# A nanobody against a cyanobacterial PIN domain

This site on a PIN domain-containing protein from Cyanobacteriota posed a problem of mixed chemistry. Its helices presented aromatic and aliphatic side chains beside acids and lysines, so a binder had to cover a greasy surface while accommodating charges of both signs.

Target sequence: MKVVLDTNIFISGWLWDGRPDQILKLGEIGEINVCASEELLTELAITLSQKKFKLKLQSWGFEVHNLMDGIRNSVEIYSIPKRYFPELRDPNDGIILATAIASQADYIITGDRDLLTLENYENIPILTAIDFLNIYFPGI

Starting nanobody (VHH): QVQLQESGGGLVQAGGSLRLSCAASGNGYTIDNAGWYRQAPGKEREFVAAIIHFGITEYADSVKGRFTISRDNAKNTVYLQMNSLKPEDTAVYYCASSFGRYWGQGTQVTVSS

Backbone model:
């Protein structure tokens, strides 16, 4: 099962306990195959570099580059074409869709309301972490 | 309620080894993002090691090459293997998880010269 994660799923899964934490666990143990692109990973690194996230990481001895090196060794990275998505207000949301298409992902997992409003894109369902877990991993 | 329980502390001679364990229990909690901290008498608590999702680890400079953090998902347990122990490693060692949301009560490690 191939999935593309919104950058906020990574951040929440590392820094807080909750549904995103459970998603990252499934990726780590190989129950799901996490797919990314260099553009997606760049967006993640920029977001983690915000003061509030950076300070929380540093309190546990981590720098942003440590996390980025580690995640690159753990996900499948795909090349994405430049592509226009007229349905989207934020062009950064287009990176998630393009990554999902290029990887032939089975699902997109996000908390972004603009993406969730689409419900699916090119037959790729778009779900919250809680809905994905309740449907496919109900014992968690 | 989630509980973290440390074990494996004790008295050891300099150059020796100890293995600390941190077992998580309660509310179906799985220990994923975890770390070890230590506090010597009269000092502030300091970071020792952490492991987070995807097995990403980090260590304090003072313990790099001597200490190894690991996780056993089947046992819901995080370990700290401490080799080449020095008197400076004497402290109460605390397990923490979820970036400090949960803490154990601590286990004493004493390294004699």
């Amino acid at each position: 099962m191939k999935v593309v994660l919104d950058t906020n799923i990574f951040i929440s899964g590392w820094l807080w306990d909750g549904r995103p934490d459970q998603i990252l666990k499934l990726g780590e143990i190989g129950e799901i195959n996490v797919c990314a692109s260099e553009e997606l990973l760049t967006e993640l690194a920029i977001t983690l570099s915000q003061k509030k996230f950076k300070l929380k990481l540093q309190s546990w001895g981590f720098e942003v580059h440590n996390l980025m090196d580690g995640i690159r060794n753990s996900v499948e990275i795909y090349s994405i074409p430049k592509r226009y998505f007229p349905e989207l207000r934020d062009p950064n949301d287009g990176i998630i869709l393009a990554t999902a298409i290029a990887s032939q992902a089975d699902y997109i997992i996000t908390g972004d309301r603009d993406l969730l409003t689409l419900e699916n894109y090119e037959n790729i369902p778009i779900l919250t972490a809680i809905d994905f877990l309740n449907i496919y991993f109900p014992g968690i | 309620q989630v509980q973290l329980q440390e074990s494996g502390g004790g008295l050891v001679q300099a150059g020796g080894s100890l293995r600390l364990s941190c077992a998580a229990s309660g509310n179906g909690y799985t220990i994923d993002n975890a770390g070890w901290y230590r506090q010597a008498p009269g000092k502030e608590r300091e970071f020792v090691a952490a492991i987070i999702h995807f097995g990403i680890t980090e260590y304090a400079d003072s313990v790099k090459g001597r200490f190894t953090i690991s996780r056993d998902n089947a046992k819901n347990t995080v370990y700290l293997q401490m080799n080449s122990l020095k008197p400076e490693d004497t402290a109460v060692y605390y397990c923490a998880s979820s970036f400090g949301r949960y803490w154990g009560q601590g286990t004493q490690v004493t390294v004699s010269s």

Residues are numbered sequentially along each chain, without an antibody numbering scheme, and all changes were to the binder. The structures and binding effects here were predicted by computation, and none was measured.

## The polar edges

In the first design, changing D to M at position 32 and G to N at position 55 raised predicted binding. In CDR1, binder D32 had formed a salt bridge with target K25 but lay near the acidic target D21. Methionine still rested against the lysine, and relief of the repulsion may have outweighed losing both the bridge and position 55's backbone hydrogen bond to target E28. This became the current lead.

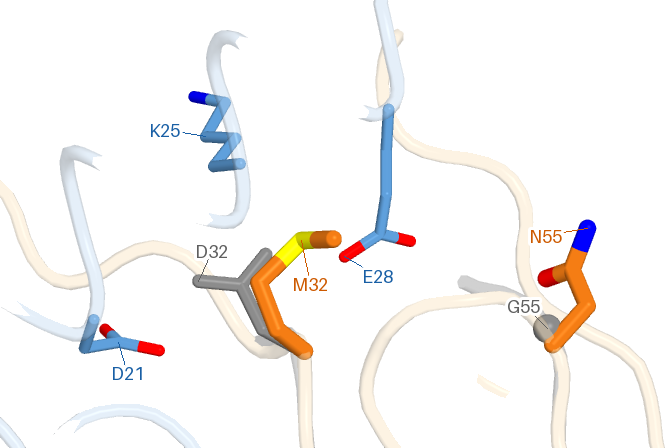
D to M at position 32 and G to N at position 55, with old side chains gray, new ones orange, and target D21, K25 and E28 blue. Dashes in these pictures mark polar contacts in a single prediction; the discussion ignores those that don't recur across predictions.

S to D at position 98 with R to K at position 101, both in CDR3, appeared to impair modelled binding. Lysine preserved arginine's salt bridge to target D17. The new aspartate was the likelier cause, since it placed a negative charge near target D17 and D21.

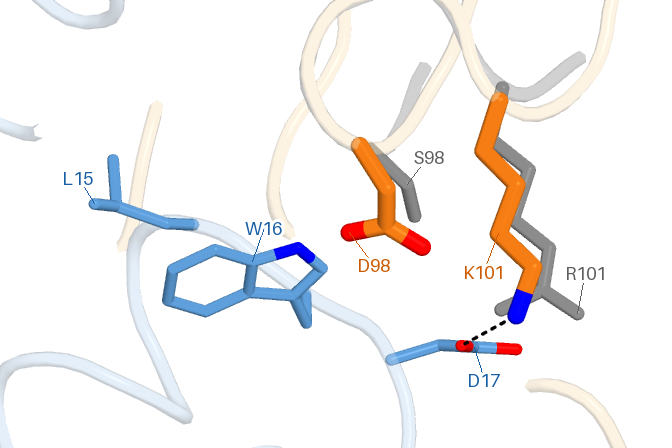
S to D at position 98 and R to K at position 101, with target L15, W16 and D17.

A design with E to Q at position 58 and R to K at position 101 was built from the current lead and predicted to bind more strongly. In CDR2, glutamine kept contact with target G61 and F62 and added hydrogen bonds to the G61 backbone and target N66. Its amide can donate bonds that a carboxylate cannot, which probably explained the gain, as position 101's contacts were unchanged. Both changes were carried forward.

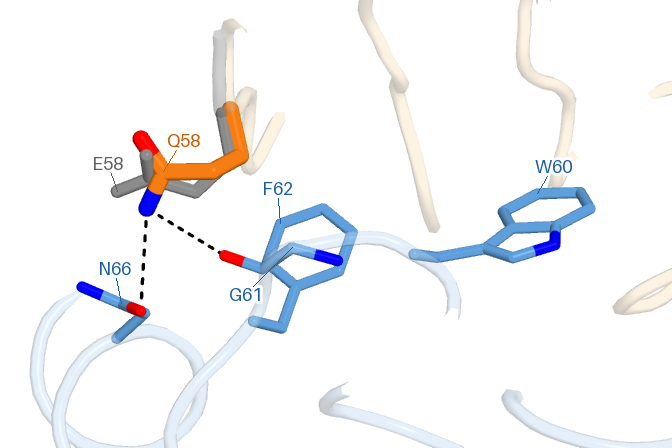
E to Q at position 58, with target G61, F62 and N66.

## The surface around target W14 and W60

Through S to Y at position 97 and F to L at position 99, predicted affinity fell. Binder F99 had lain against target W14, L15, K56, L57 and W60. The smaller leucine reached only L15 and W60, a loss that its new backbone hydrogen bond to W60 apparently did not repay. The tyrosine found no lasting partner.

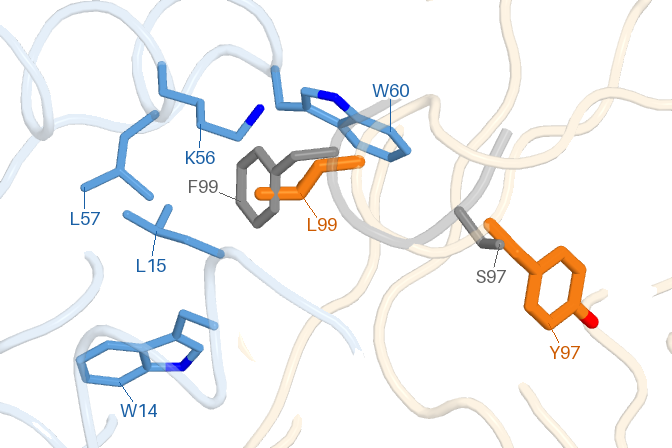
S to Y at position 97 and F to L at position 99, with target W14, L15 and W60.

When I to F at position 52 and F to V at position 54 were made in CDR2, predicted binding dropped sharply. Binder F52 added target L57 to its contacts, but valine lost the old ring's reach to target F10, W14, L24 and I71, probably leaving that hydrophobic patch underfilled. Binder N33 and H53 also lost hydrogen bonds to the target G13 backbone.

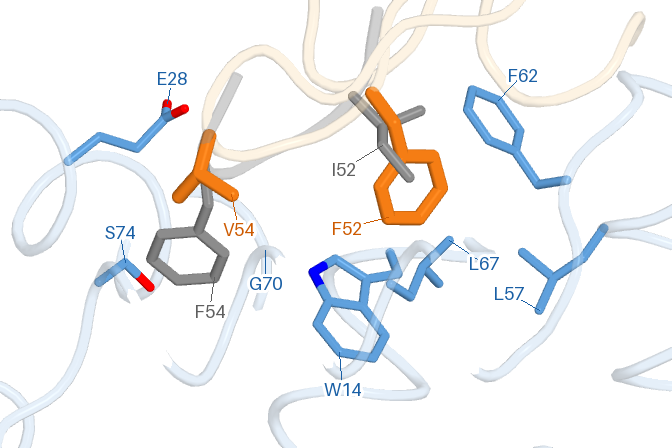
I to F at position 52 and F to V at position 54, with target W14, E28 and L57.

F to I at position 99 with Y to T at position 102 appeared to weaken computed binding. Isoleucine missed target W14 and L57, while the short threonine gave up tyrosine's hydrogen bond and packing with target D17. Binder K101 lost its salt bridge too, so either change could have contributed.

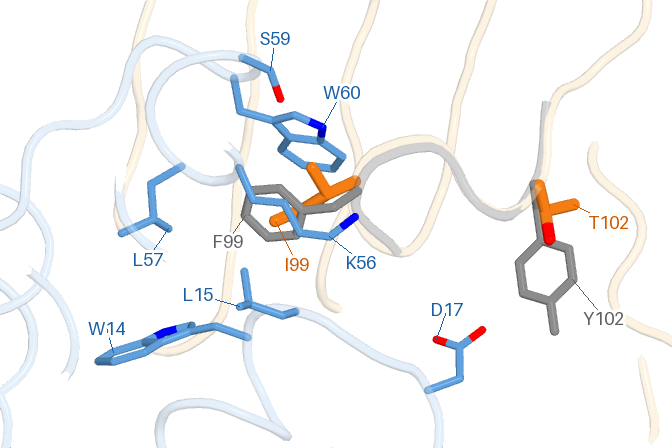
F to I at position 99 and Y to T at position 102, with target W14, D17 and L57.

Built from the current lead, a design with Y to K at position 29, I to D at position 52 and G to L at position 100 was predicted to be far weaker. The complex could not be modelled reliably, so no new contacts could explain this. Burying a charge where binder I52 had met target W14, F62 and L67 was one plausible cause.

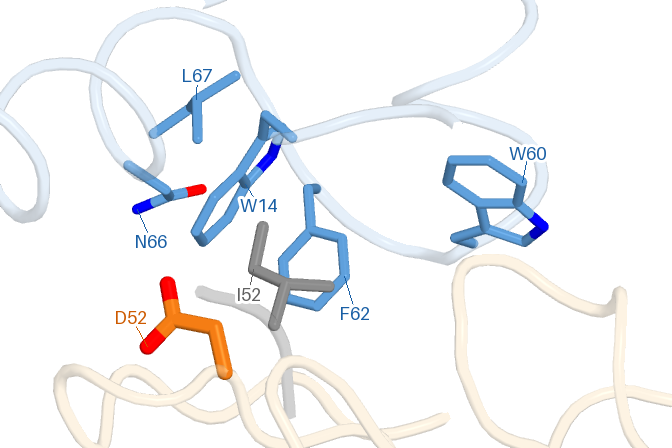
I to D at position 52, with target W14, F62 and L67.

The binder was next modified through I to L at position 52, F to Y at position 54 and Y to H at position 102, and its expected affinity held about steady. Leucine and tyrosine kept their predecessors' partners, and histidine still hydrogen-bonded to target D17. Similar size and chemistry seemed sufficient, and the current lead stayed in place.

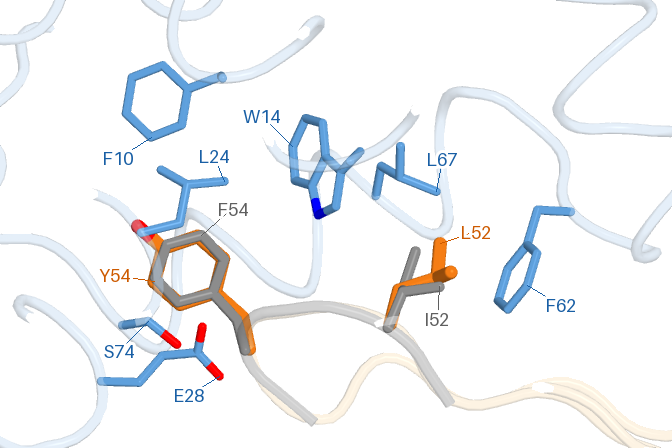
I to L at position 52 and F to Y at position 54, with target F10, W14, L24 and F62.

With G to F at position 35 and Y to D at position 102, predicted binding went down steeply. The new ring met target W60, but binder framework residue Y37 lost its contacts with target S59 and W60, suggesting crowding. Aspartate also forfeited position 102's hold on the similarly acidic target D17.

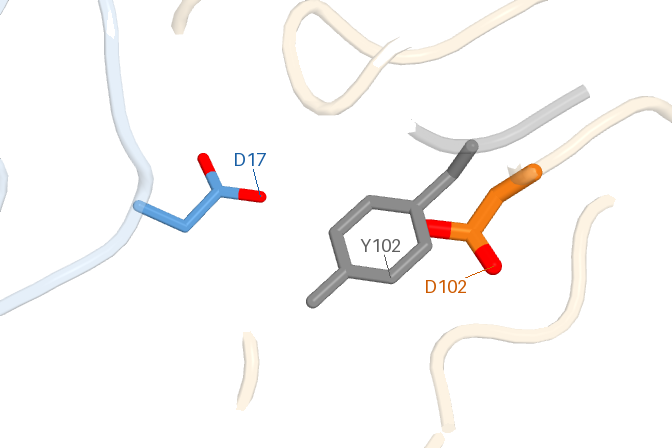
Y to D at position 102, with target D17.

G to A at position 35 with F to L at position 54 appeared to impair modelled binding severely. Alanine gained contact with target W60, while leucine retained target I71 and S74 but lost F10, W14 and L24. As with valine, an aliphatic side chain seemed unable to cover the same surface as a ring.

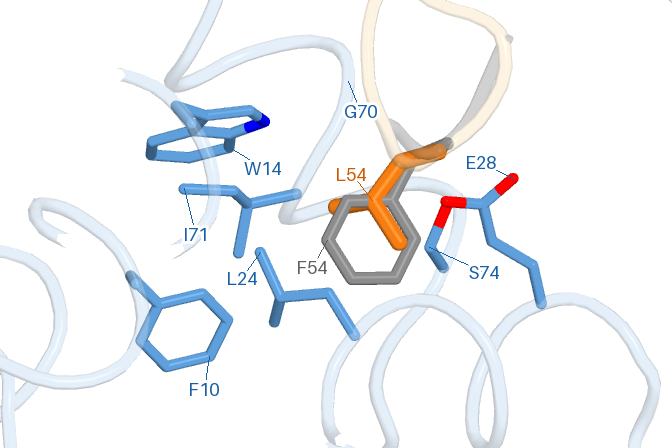
F to L at position 54, with target F10, W14, L24 and I71.

A design carrying F to W at position 99 and G to Y at position 100 was predicted to bind about as well as the current lead, and was not adopted. Tryptophan traded packing against target W14 for a hydrogen bond to its backbone and reached target F62. Tyrosine only grazed target S59, and binder Q58 lost its bond to target N66, so gains and losses may have cancelled.

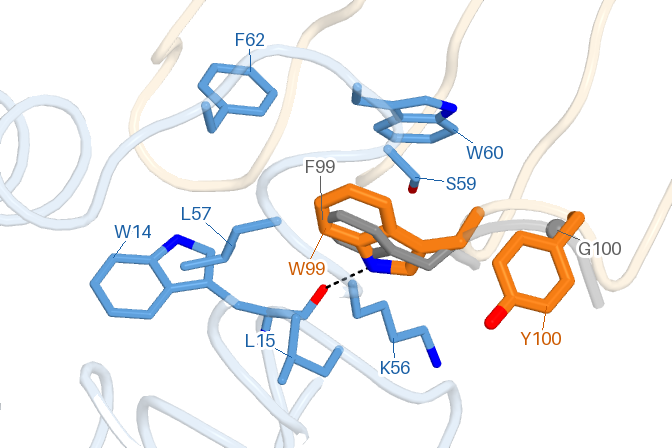
F to W at position 99 and G to Y at position 100, with target W14, S59 and F62.

## Where CDR1 and CDR3 met the target

Through M to N at position 32 and N to S at position 33, computed affinity declined. Binder N32 hydrogen-bonded to target D17 and the W16 backbone. However, binder N33 had bonded to the backbone of target G13 and W14, and the shorter serine reached neither, which probably cost more.

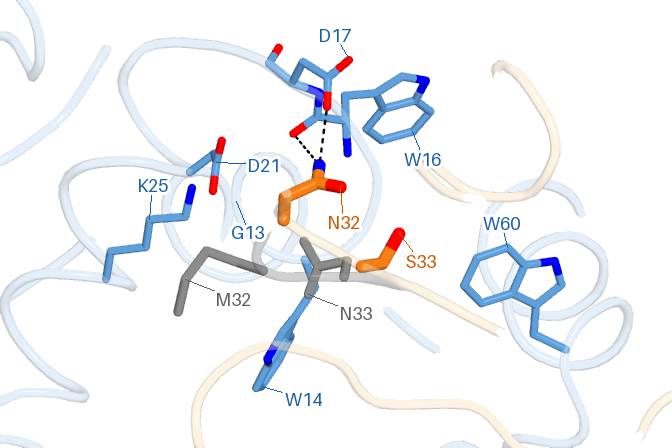
M to N at position 32 and N to S at position 33, with target G13, W14, W16 and D17.

Changing G to N at position 35 and F to Q at position 99 lowered predicted binding. The polar glutamine bonded to the target W16 backbone but abandoned most of the ring's hydrophobic partners. Asparagine only brushed target W60, and binder Y37 again lost its contacts, so both positions may have contributed.

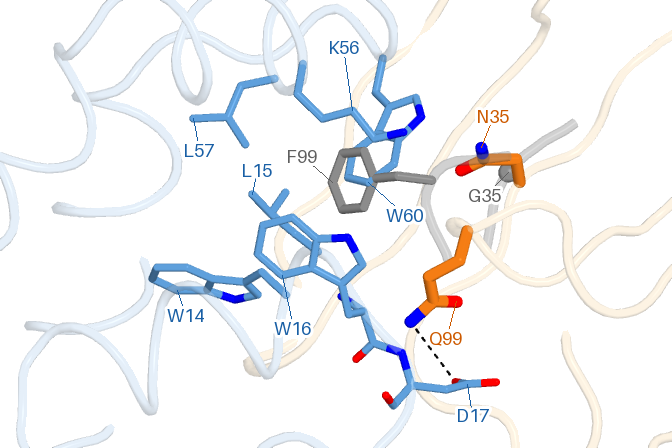
G to N at position 35 and F to Q at position 99, with target L15, W16 and W60.

N to S at position 33 with F to M at position 99 appeared to reduce modelled binding. Serine again lacked asparagine's bonds to the target backbone. Methionine, like leucine and isoleucine, missed target W14 and L57, suggesting that position 99 needed an aromatic shape as well as hydrophobicity.

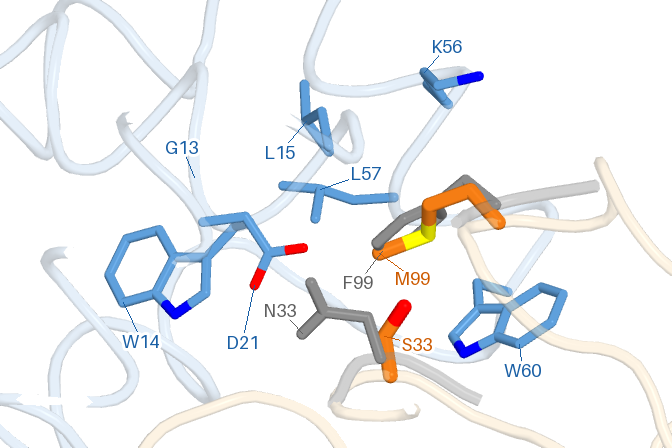
N to S at position 33 and F to M at position 99, with target G13, W14 and L57.

The current lead was then given M to N at position 32, A to I at position 96 and S to A at position 98, and the result was predicted to be the stronger binder. With binder N33 retained, the neutral N32 hydrogen-bonded to both target D21 and K25. The larger isoleucine settled against target W60, and alanine against target D17. Any of these could have helped, and all three were carried forward.

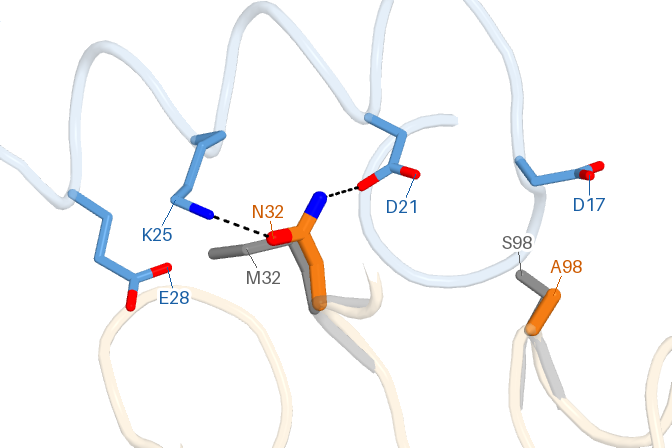
M to N at position 32 and S to A at position 98, with target D17, D21 and K25.

Through N to D at position 32 and A to M at position 98, predicted affinity fell far below that of the current lead. Aspartate regained the salt bridge to target K25 but replaced a hydrogen bond to target D21 with likely repulsion. Methionine added contact with target W16, although a cost from its bulk could not be excluded.

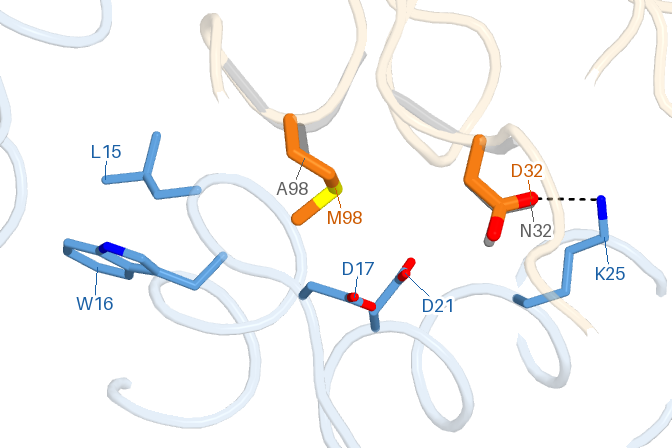
N to D at position 32 and A to M at position 98, with target W16, D21 and K25.

## The whole interface

The best design combined N32, N55, Q58, I96, A98 and K101. Its interface was modelled with confidence, and it was predicted to bind far better than the starting nanobody.

Final sequence: QVQLQESGGGLVQAGGSLRLSCAASGNGYTINNAGWYRQAPGKEREFVAAIIHFNITQYADSVKGRFTISRDNAKNTVYLQMNSLKPEDTAVYYCISAFGKYWGQGTQVTVSS

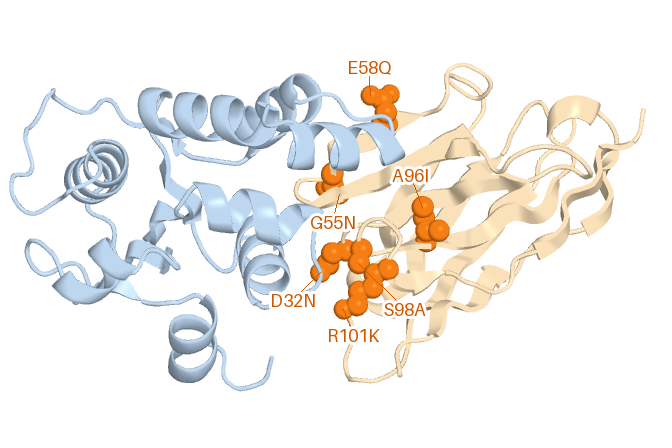
The final complex, with the target pale blue, the binder pale orange and side chains that differ from the start as orange spheres.

Because changes always came in groups, preferences at single positions remained inferences. The predictions favored a hydrophobic center on the binder: F or Y at position 54 against target W14, L24 and I71, F or W at position 99 against target L15, L57 and W60, and I or L at position 52 against target F62 and L67. Binder I96 extended the coverage of target W60.

Around that center, they favored neutral amides: binder N32 between target D21 and K25, binder N33 on the target backbone, and binder Q58 beside target G61 and N66. Target D17 was suited by K or R at position 101 and a hydrogen-bonding ring at position 102. They disfavored acids at binder positions 32, 52, 98 and 102, nonaromatic residues at 54 or 99, serine at 33, and every tested replacement of the glycine at 35.